The target was a DUF1488 domain-containing protein from Paraburkholderia, possibly just one domain of it.

Target sequence: MLFSLMLGFPGQGGDMTRNTVWSVLDESMSMAIKFKLEVDGVVHDAKISYEALRDHFGADDAAGSEEAAFYANADRIRDVAAAKVVRGERDPITMRSRDF

Starting minibinder (86 residues): MSEEAVRELLEILRDAKEMIEKGGFKLNEVYHAIKEKYKMSKIVKTLFHLVFRDLFRAELNEGPEEARRRLDEYIRELEEMLRAMQ

In silico complex, binder last:
Amino acid sequence: MLFSLMLGFPGQGGDMTRNTVWSVLDESMSMAIKFKLEVDGVVHDAKISYEALRDHFGADDAAGSEEAAFYANADRIRDVAAAKVVRGERDPITMRSRDF
Amino acid sequence: MSEEAVRELLEILRDAKEMIEKGGFKLNEVYHAIKEKYKMSKIVKTLFHLVFRDLFRAELNEGPEEARRRLDEYIRELEEMLRAMQ
């Protein structure tokens, strides 16, 4: 039943494609969401803090809010991460509130 | 889950479906519009985020048609729950 999935089981996003972002991991212990992106044919590891998601993307204290906010804003988050890659920052490409 | 919470979430998800089908909105645009439009109770806010997390995952992994199919399934399940409460 789909409601039993809603009630108890954290999941991870991710897939086999490299269109925008993938391998999405909500790592609550580090208060960040990790993901992968591709820039100029090179795969990079990235992460965005919960603080950034809360400050700029509407995340709040509800369970699942940070990951939902991440997906809802993934294009902008990816663009900021890609810009950091182009400027020569090393993996993991780390995004905090000041980057937005 | 209370009857009022079921009604509130059902209203929200029906609105989301209409935004997609009639308004042509993308799933992320629907998410933002709903957060702006509704003042959700704590339990409904949590369920809303869990549902939308699942819909976003489905869209990313399997495509927008699967996300819509899951939205329809959530709506049907809430409708069944409401009927069982009455």

The site centred on an alanine-rich target helix bearing Ser65, Glu67, Ala68, Tyr71, Ala72 and Asn73, and on the preceding loop from Gly58 to Gly64. The binder faced it mainly with helices 2 and 3. All structures and outcomes here came from computer prediction, and none was measured in an experiment.

Each candidate was made from and compared with the baseline, the best design up to that point. The first carried E77Y in binder helix 4, where Glu77 had rested against the target's Leu2. Predicted binding was about the same, and the change was not kept. Tyr77 found no steady partner and the pose shifted, suggesting that the Leu2 contact mattered little.

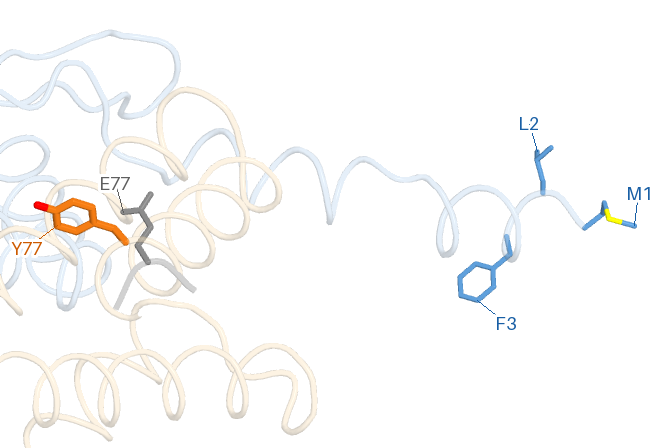
E77Y near target Met1, Leu2 and Phe3, with the old side chain in gray, the new one in orange and target residues in blue. Only one of the repeated predictions is pictured each time, with dashes for its possible hydrogen bonds; a bond that most other predictions lack is treated as absent in the text.

The next candidate combined Y31F, F56M and R57T. Binder Tyr31 and Phe56 had covered target Ala68 and Ala72, with Phe56 also meeting Tyr71. Binder Arg57 had touched Gly11 and Tyr71 and formed a salt bridge with Glu67. Predicted affinity decreased sharply. The binder could not be placed reliably, perhaps because an aromatic ring and a charge pair were lost together.

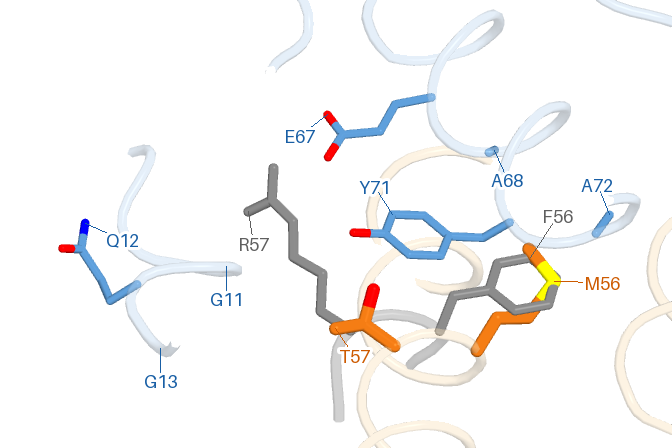
F56M and R57T with target Glu67, Ala68, Tyr71 and Ala72.

N28T, Y31P and L50E replaced the binder's Tyr31 along with Asn28, which had hydrogen-bonded to the backbone of target Ala72, and Leu50, which had grazed Ala63 and Gly64. This was a far poorer predicted binder, with no dependable pose. Proline may have disrupted helix 2, although its effect was not isolated.

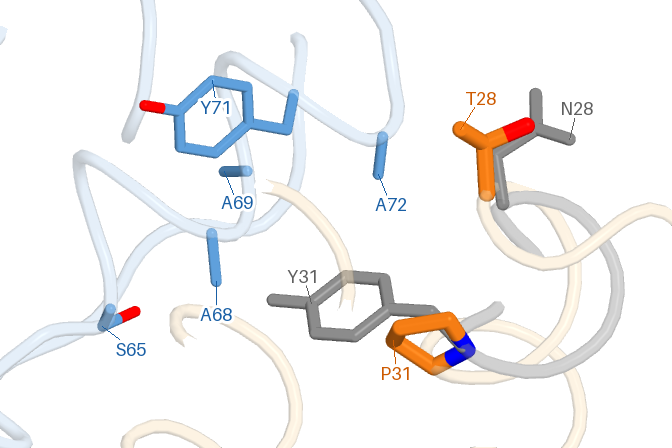
Y31P and N28T laid onto the baseline pose, near target Ala68 and Ala72.

F56Y alone added a hydroxyl to the binder ring lying on target Ala68, Tyr71 and Ala72. The candidate was predicted to bind much worse, and its position became uncertain. This snug, largely nonpolar patch probably offered the hydroxyl too little room or no hydrogen-bond partner.

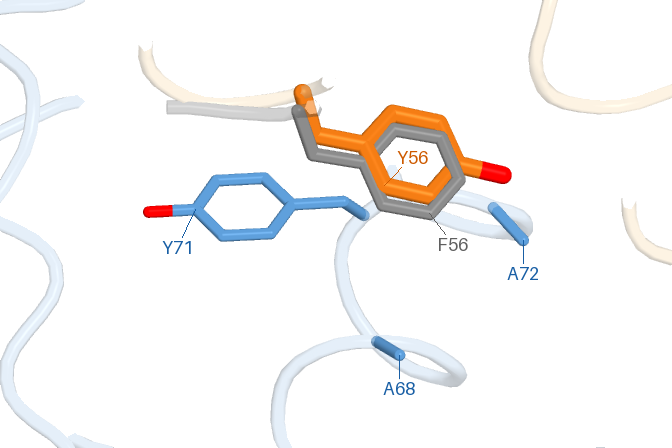
F56Y with target Ala68, Tyr71 and Ala72.

Y31I, F56D and L60K changed both binder rings over the target alanines, plus Leu60, which had brushed target Asp15, Thr20, Val21 and Tyr71. The modelled interface deteriorated severely, leaving no trustworthy arrangement. Burying aspartate in place of phenylalanine would be costly, though the other changes may have contributed.

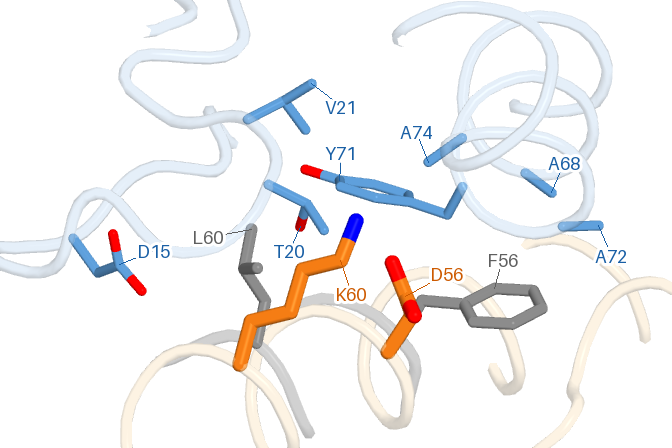
F56D and L60K superimposed on the baseline pose, with target Val21, Ala68, Tyr71 and Ala72.

Another candidate joined R53K, F56Y and L60W along binder helix 3. Arg53 had formed a salt bridge with target Glu67, while Phe56 and, faintly, Leu60 had met Tyr71. It was expected to be a much weaker binder and could not be positioned with confidence. F56Y could account for that by itself, so little was learned about the other two changes.

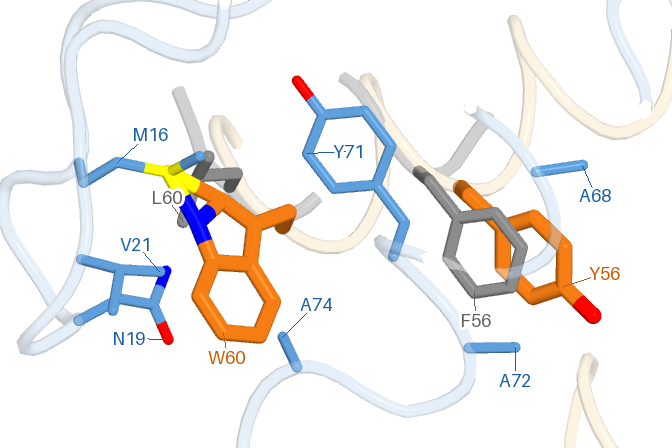
L60W and F56Y with target Val21, Ala68, Tyr71 and Ala72.

Y31R, F56W and E77H altered the binder's two alanine-covering rings and its contact with target Leu2. Predicted affinity fell steeply, and no clear pose emerged. Arginine's charge and tryptophan's bulk may each have suited the alanine surface poorly.

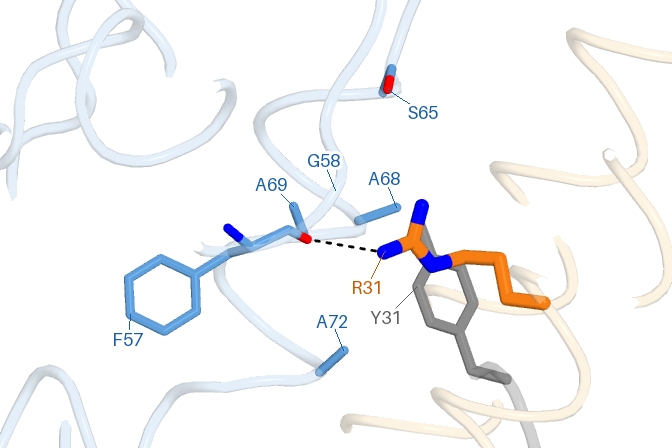
Y31R with target Ser65, Ala68, Ala69 and Ala72.

H49S, R57N and E77V came next. Binder His49 had leaned on target Ser65, Arg57 on Gly11, Glu67 and Tyr71, and Glu77 on Leu2. The candidate was predicted to bind far worse. Its contacts could not be assigned, but a short, neutral asparagine could not have preserved the salt bridge to Glu67.

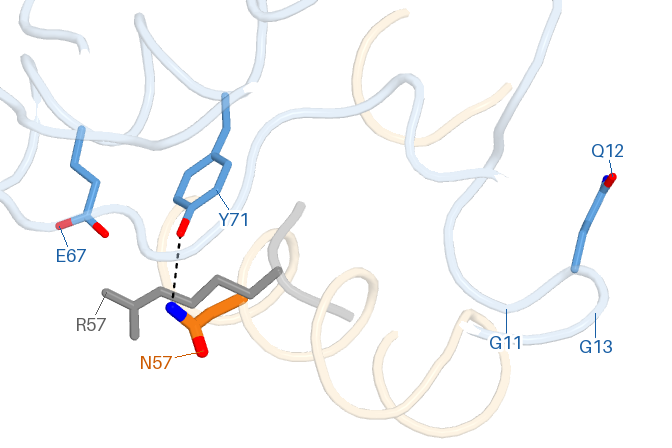
R57N with target Gly11, Glu67 and Tyr71.

K45N shortened a lysine in binder helix 3 that had formed a salt bridge with target Asp60 and lain against Ala62. The modelled interface improved, and this candidate became the baseline. Asn45 hydrogen-bonded to Asp60. A compact polar side chain may have been less costly to hold beside this loop than a flexible lysine.

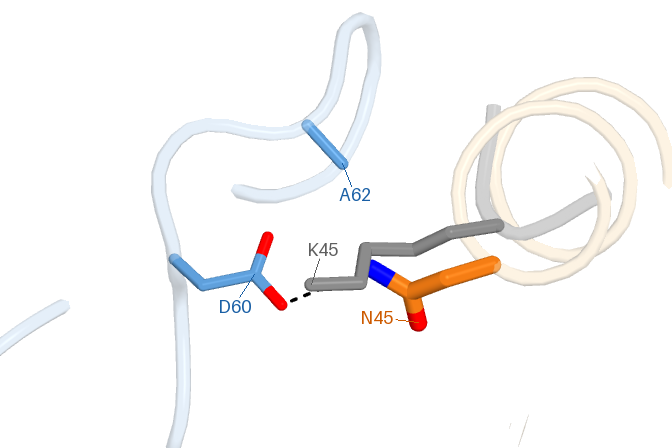
K45N with target Asp60 and Ala62.

On that background, F56E put a carboxylate where the binder's ring had met the target helix around Tyr71 and Ala72. The result was a much poorer predicted binder without a reliable pose. Glutamate probably sacrificed nonpolar packing while bringing a charge to a patch unable to compensate for it.

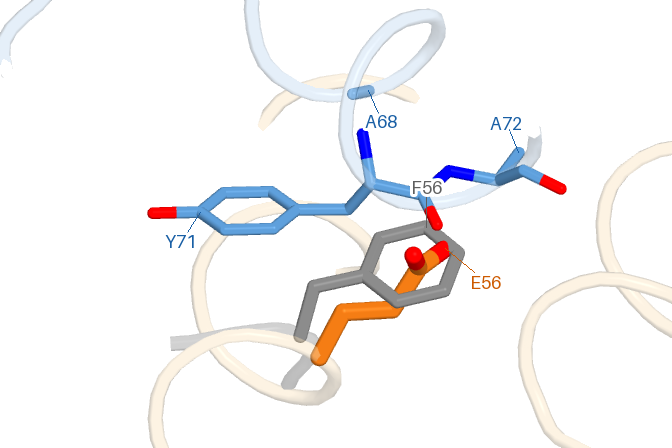
F56E laid onto the baseline pose, with target Ala68, Tyr71 and Ala72.

N45T, T46R and E77D were tried together. Binder Asn45 had bonded to target Asp60, Thr46 had skimmed Ala62 and Ala63, and Glu77 by now had no steady partner. Predicted affinity decreased greatly. Thr45 scarcely reached Asp60, Arg46 only skimmed the same alanines, and Asp77 made no lasting contact. The lost hydrogen bond was a plausible cause, though not an isolated one.

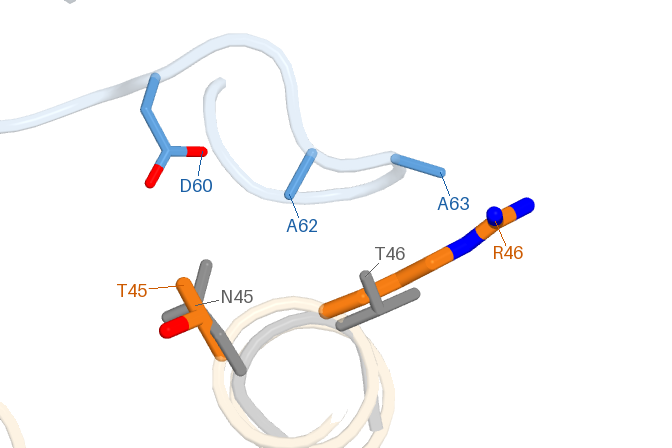
N45T and T46R with target Asp60, Ala62 and Ala63.

V51F, R57P and L60V all lay in binder helix 3. Val51 had lacked a steady contact, Arg57 had engaged target Glu67 and Tyr71, and Leu60 had lightly touched Val21, Val24 and Tyr71. The modelled interface deteriorated badly. In a shifted pose, Phe51 reached target Phe3 and Pro57 still met Tyr71, but Val60 had no partner and binder Leu50 left Ala63. Proline removed a salt bridge and may also have bent the helix.

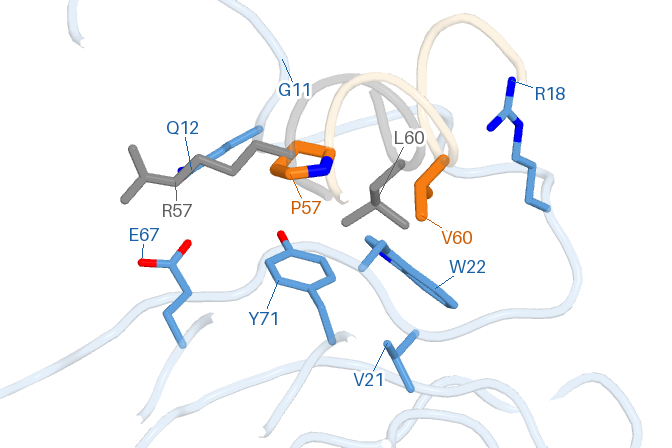
R57P and L60V with target Val21, Glu67 and Tyr71.

L9F and D15E changed binder helix 1 residues with no steady target contact, while H49F replaced the histidine on target Ser65. This candidate was expected to be a stronger binder, and all three changes joined the baseline. Phe49 spread over Asp60, Ala62 and Ser65, whereas Phe9 and Glu15 stayed out of the interface. Binder Lys35 lost its hydrogen bond to the target's Gly58 backbone, and Phe56 lost contact with Ala68. Broader packing at position 49 was the likeliest benefit, but H49F was not tested alone.

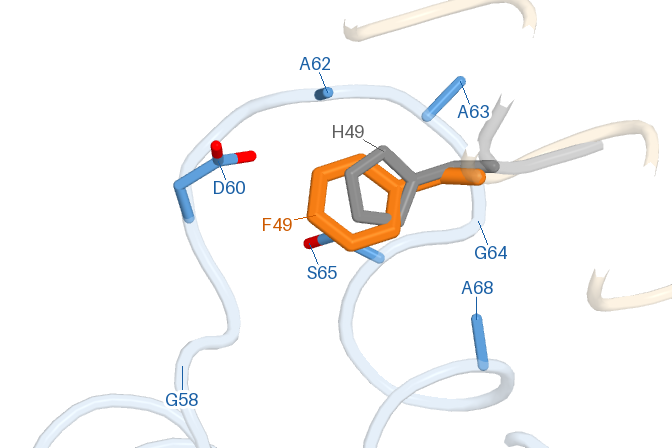
H49F with target Asp60, Ala62 and Ser65.

R53H, F56Y and R57N followed. Binder Arg53 had lain against target Gly64 and Glu67, Phe56 against Tyr71 and Ala72, and Arg57 against Tyr71 while pairing with Glu67. The candidate was predicted to bind much worse and had no convincing placement. Removing both arginines may have compounded the penalty seen earlier for Tyr56.

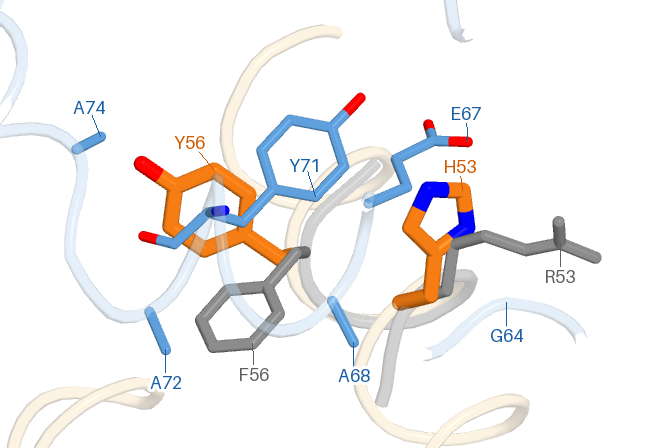
R53H and F56Y superimposed on the baseline pose, with target Gly64, Glu67, Tyr71 and Ala72.

F49I, E62I and E77W replaced the binder ring on target Asp60, Ala62 and Ser65 and two glutamates without steady target contacts. Predicted affinity increased, and all three changes were kept. Ile49 nestled against Gly64, Ser65 and Ala68, while Ile62 and Trp77 found no steady partners. Binder Leu50 lost its contact with Ala63. The branched isoleucine may have fitted the start of the target helix better, although indirect effects of removing two negative charges could not be excluded.

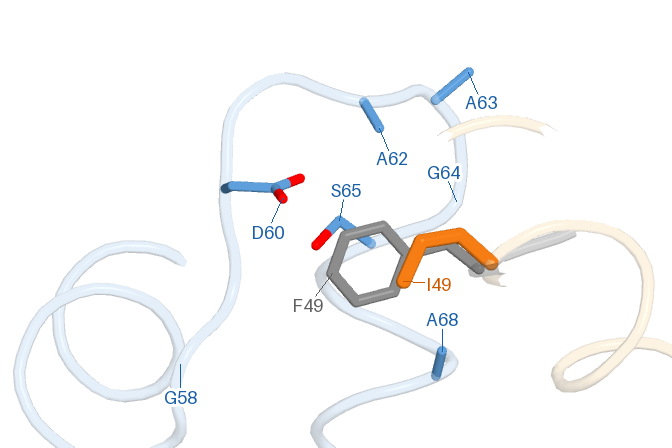
F49I with target Asp60, Ala62, Gly64, Ser65 and Ala68.

N28K, Y31R and R53L were then combined. Binder Asn28 had touched target Ala72, Tyr31 had covered Ala68 and Ala72, and Arg53 had met Gly64 and formed a salt bridge with Glu67. This was a far poorer predicted binder, with an unresolved pose. The likely problem was charge added over the alanines and withdrawn from beside the glutamate.

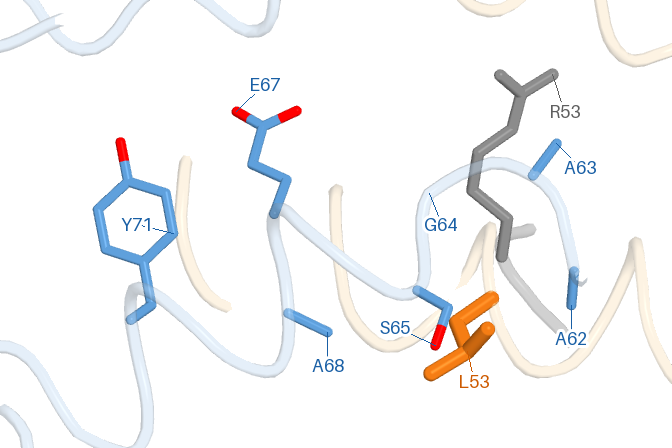
R53L with target Gly64, Glu67 and Ala68.

The best design overall carried L9F, D15E, K45N, H49I, E62I and E77W relative to the start. It was predicted to bind far better than the starting design, with a confidently modelled interface.

Final sequence: MSEEAVREFLEILREAKEMIEKGGFKLNEVYHAIKEKYKMSKIVNTLFILVFRDLFRAELNIGPEEARRRLDEYIRWLEEMLRAMQ

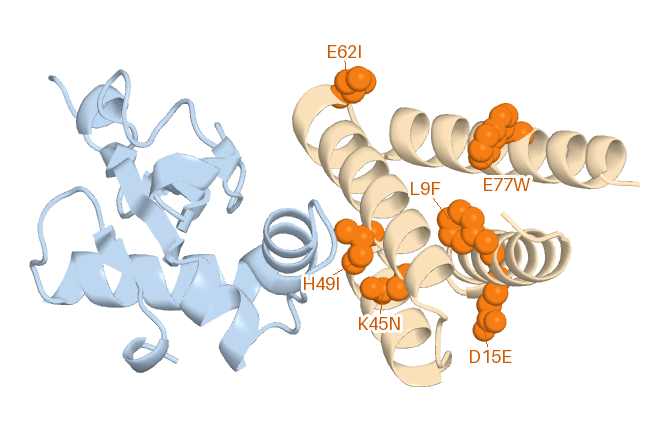
The whole final complex, with the target in pale blue, the binder in pale orange and side chains that differ from the start as orange spheres.

The predictions favored a binder that covered the target's Ala68, Tyr71 and Ala72 with Tyr31 and Phe56, flanked by Asn28 on Ala72 and by His32 hydrogen-bonding to Asn73 and the Ala72 backbone. They also favored keeping positively charged Arg53 and Arg57 beside target Glu67, although these, like Asn28 and Tyr31, were only changed in combinations. Toward the target loop, the preferred binder side chains were asparagine at 45, to hydrogen-bond with Asp60, and probably a hydrophobic residue at 49, with isoleucine in the best design. The clearest things to avoid were a hydroxyl or a negative charge at binder position 56. With less certainty, the predictions also argued against prolines in the contacting helices, positive charge over the target alanines, and loss of the arginines facing Glu67.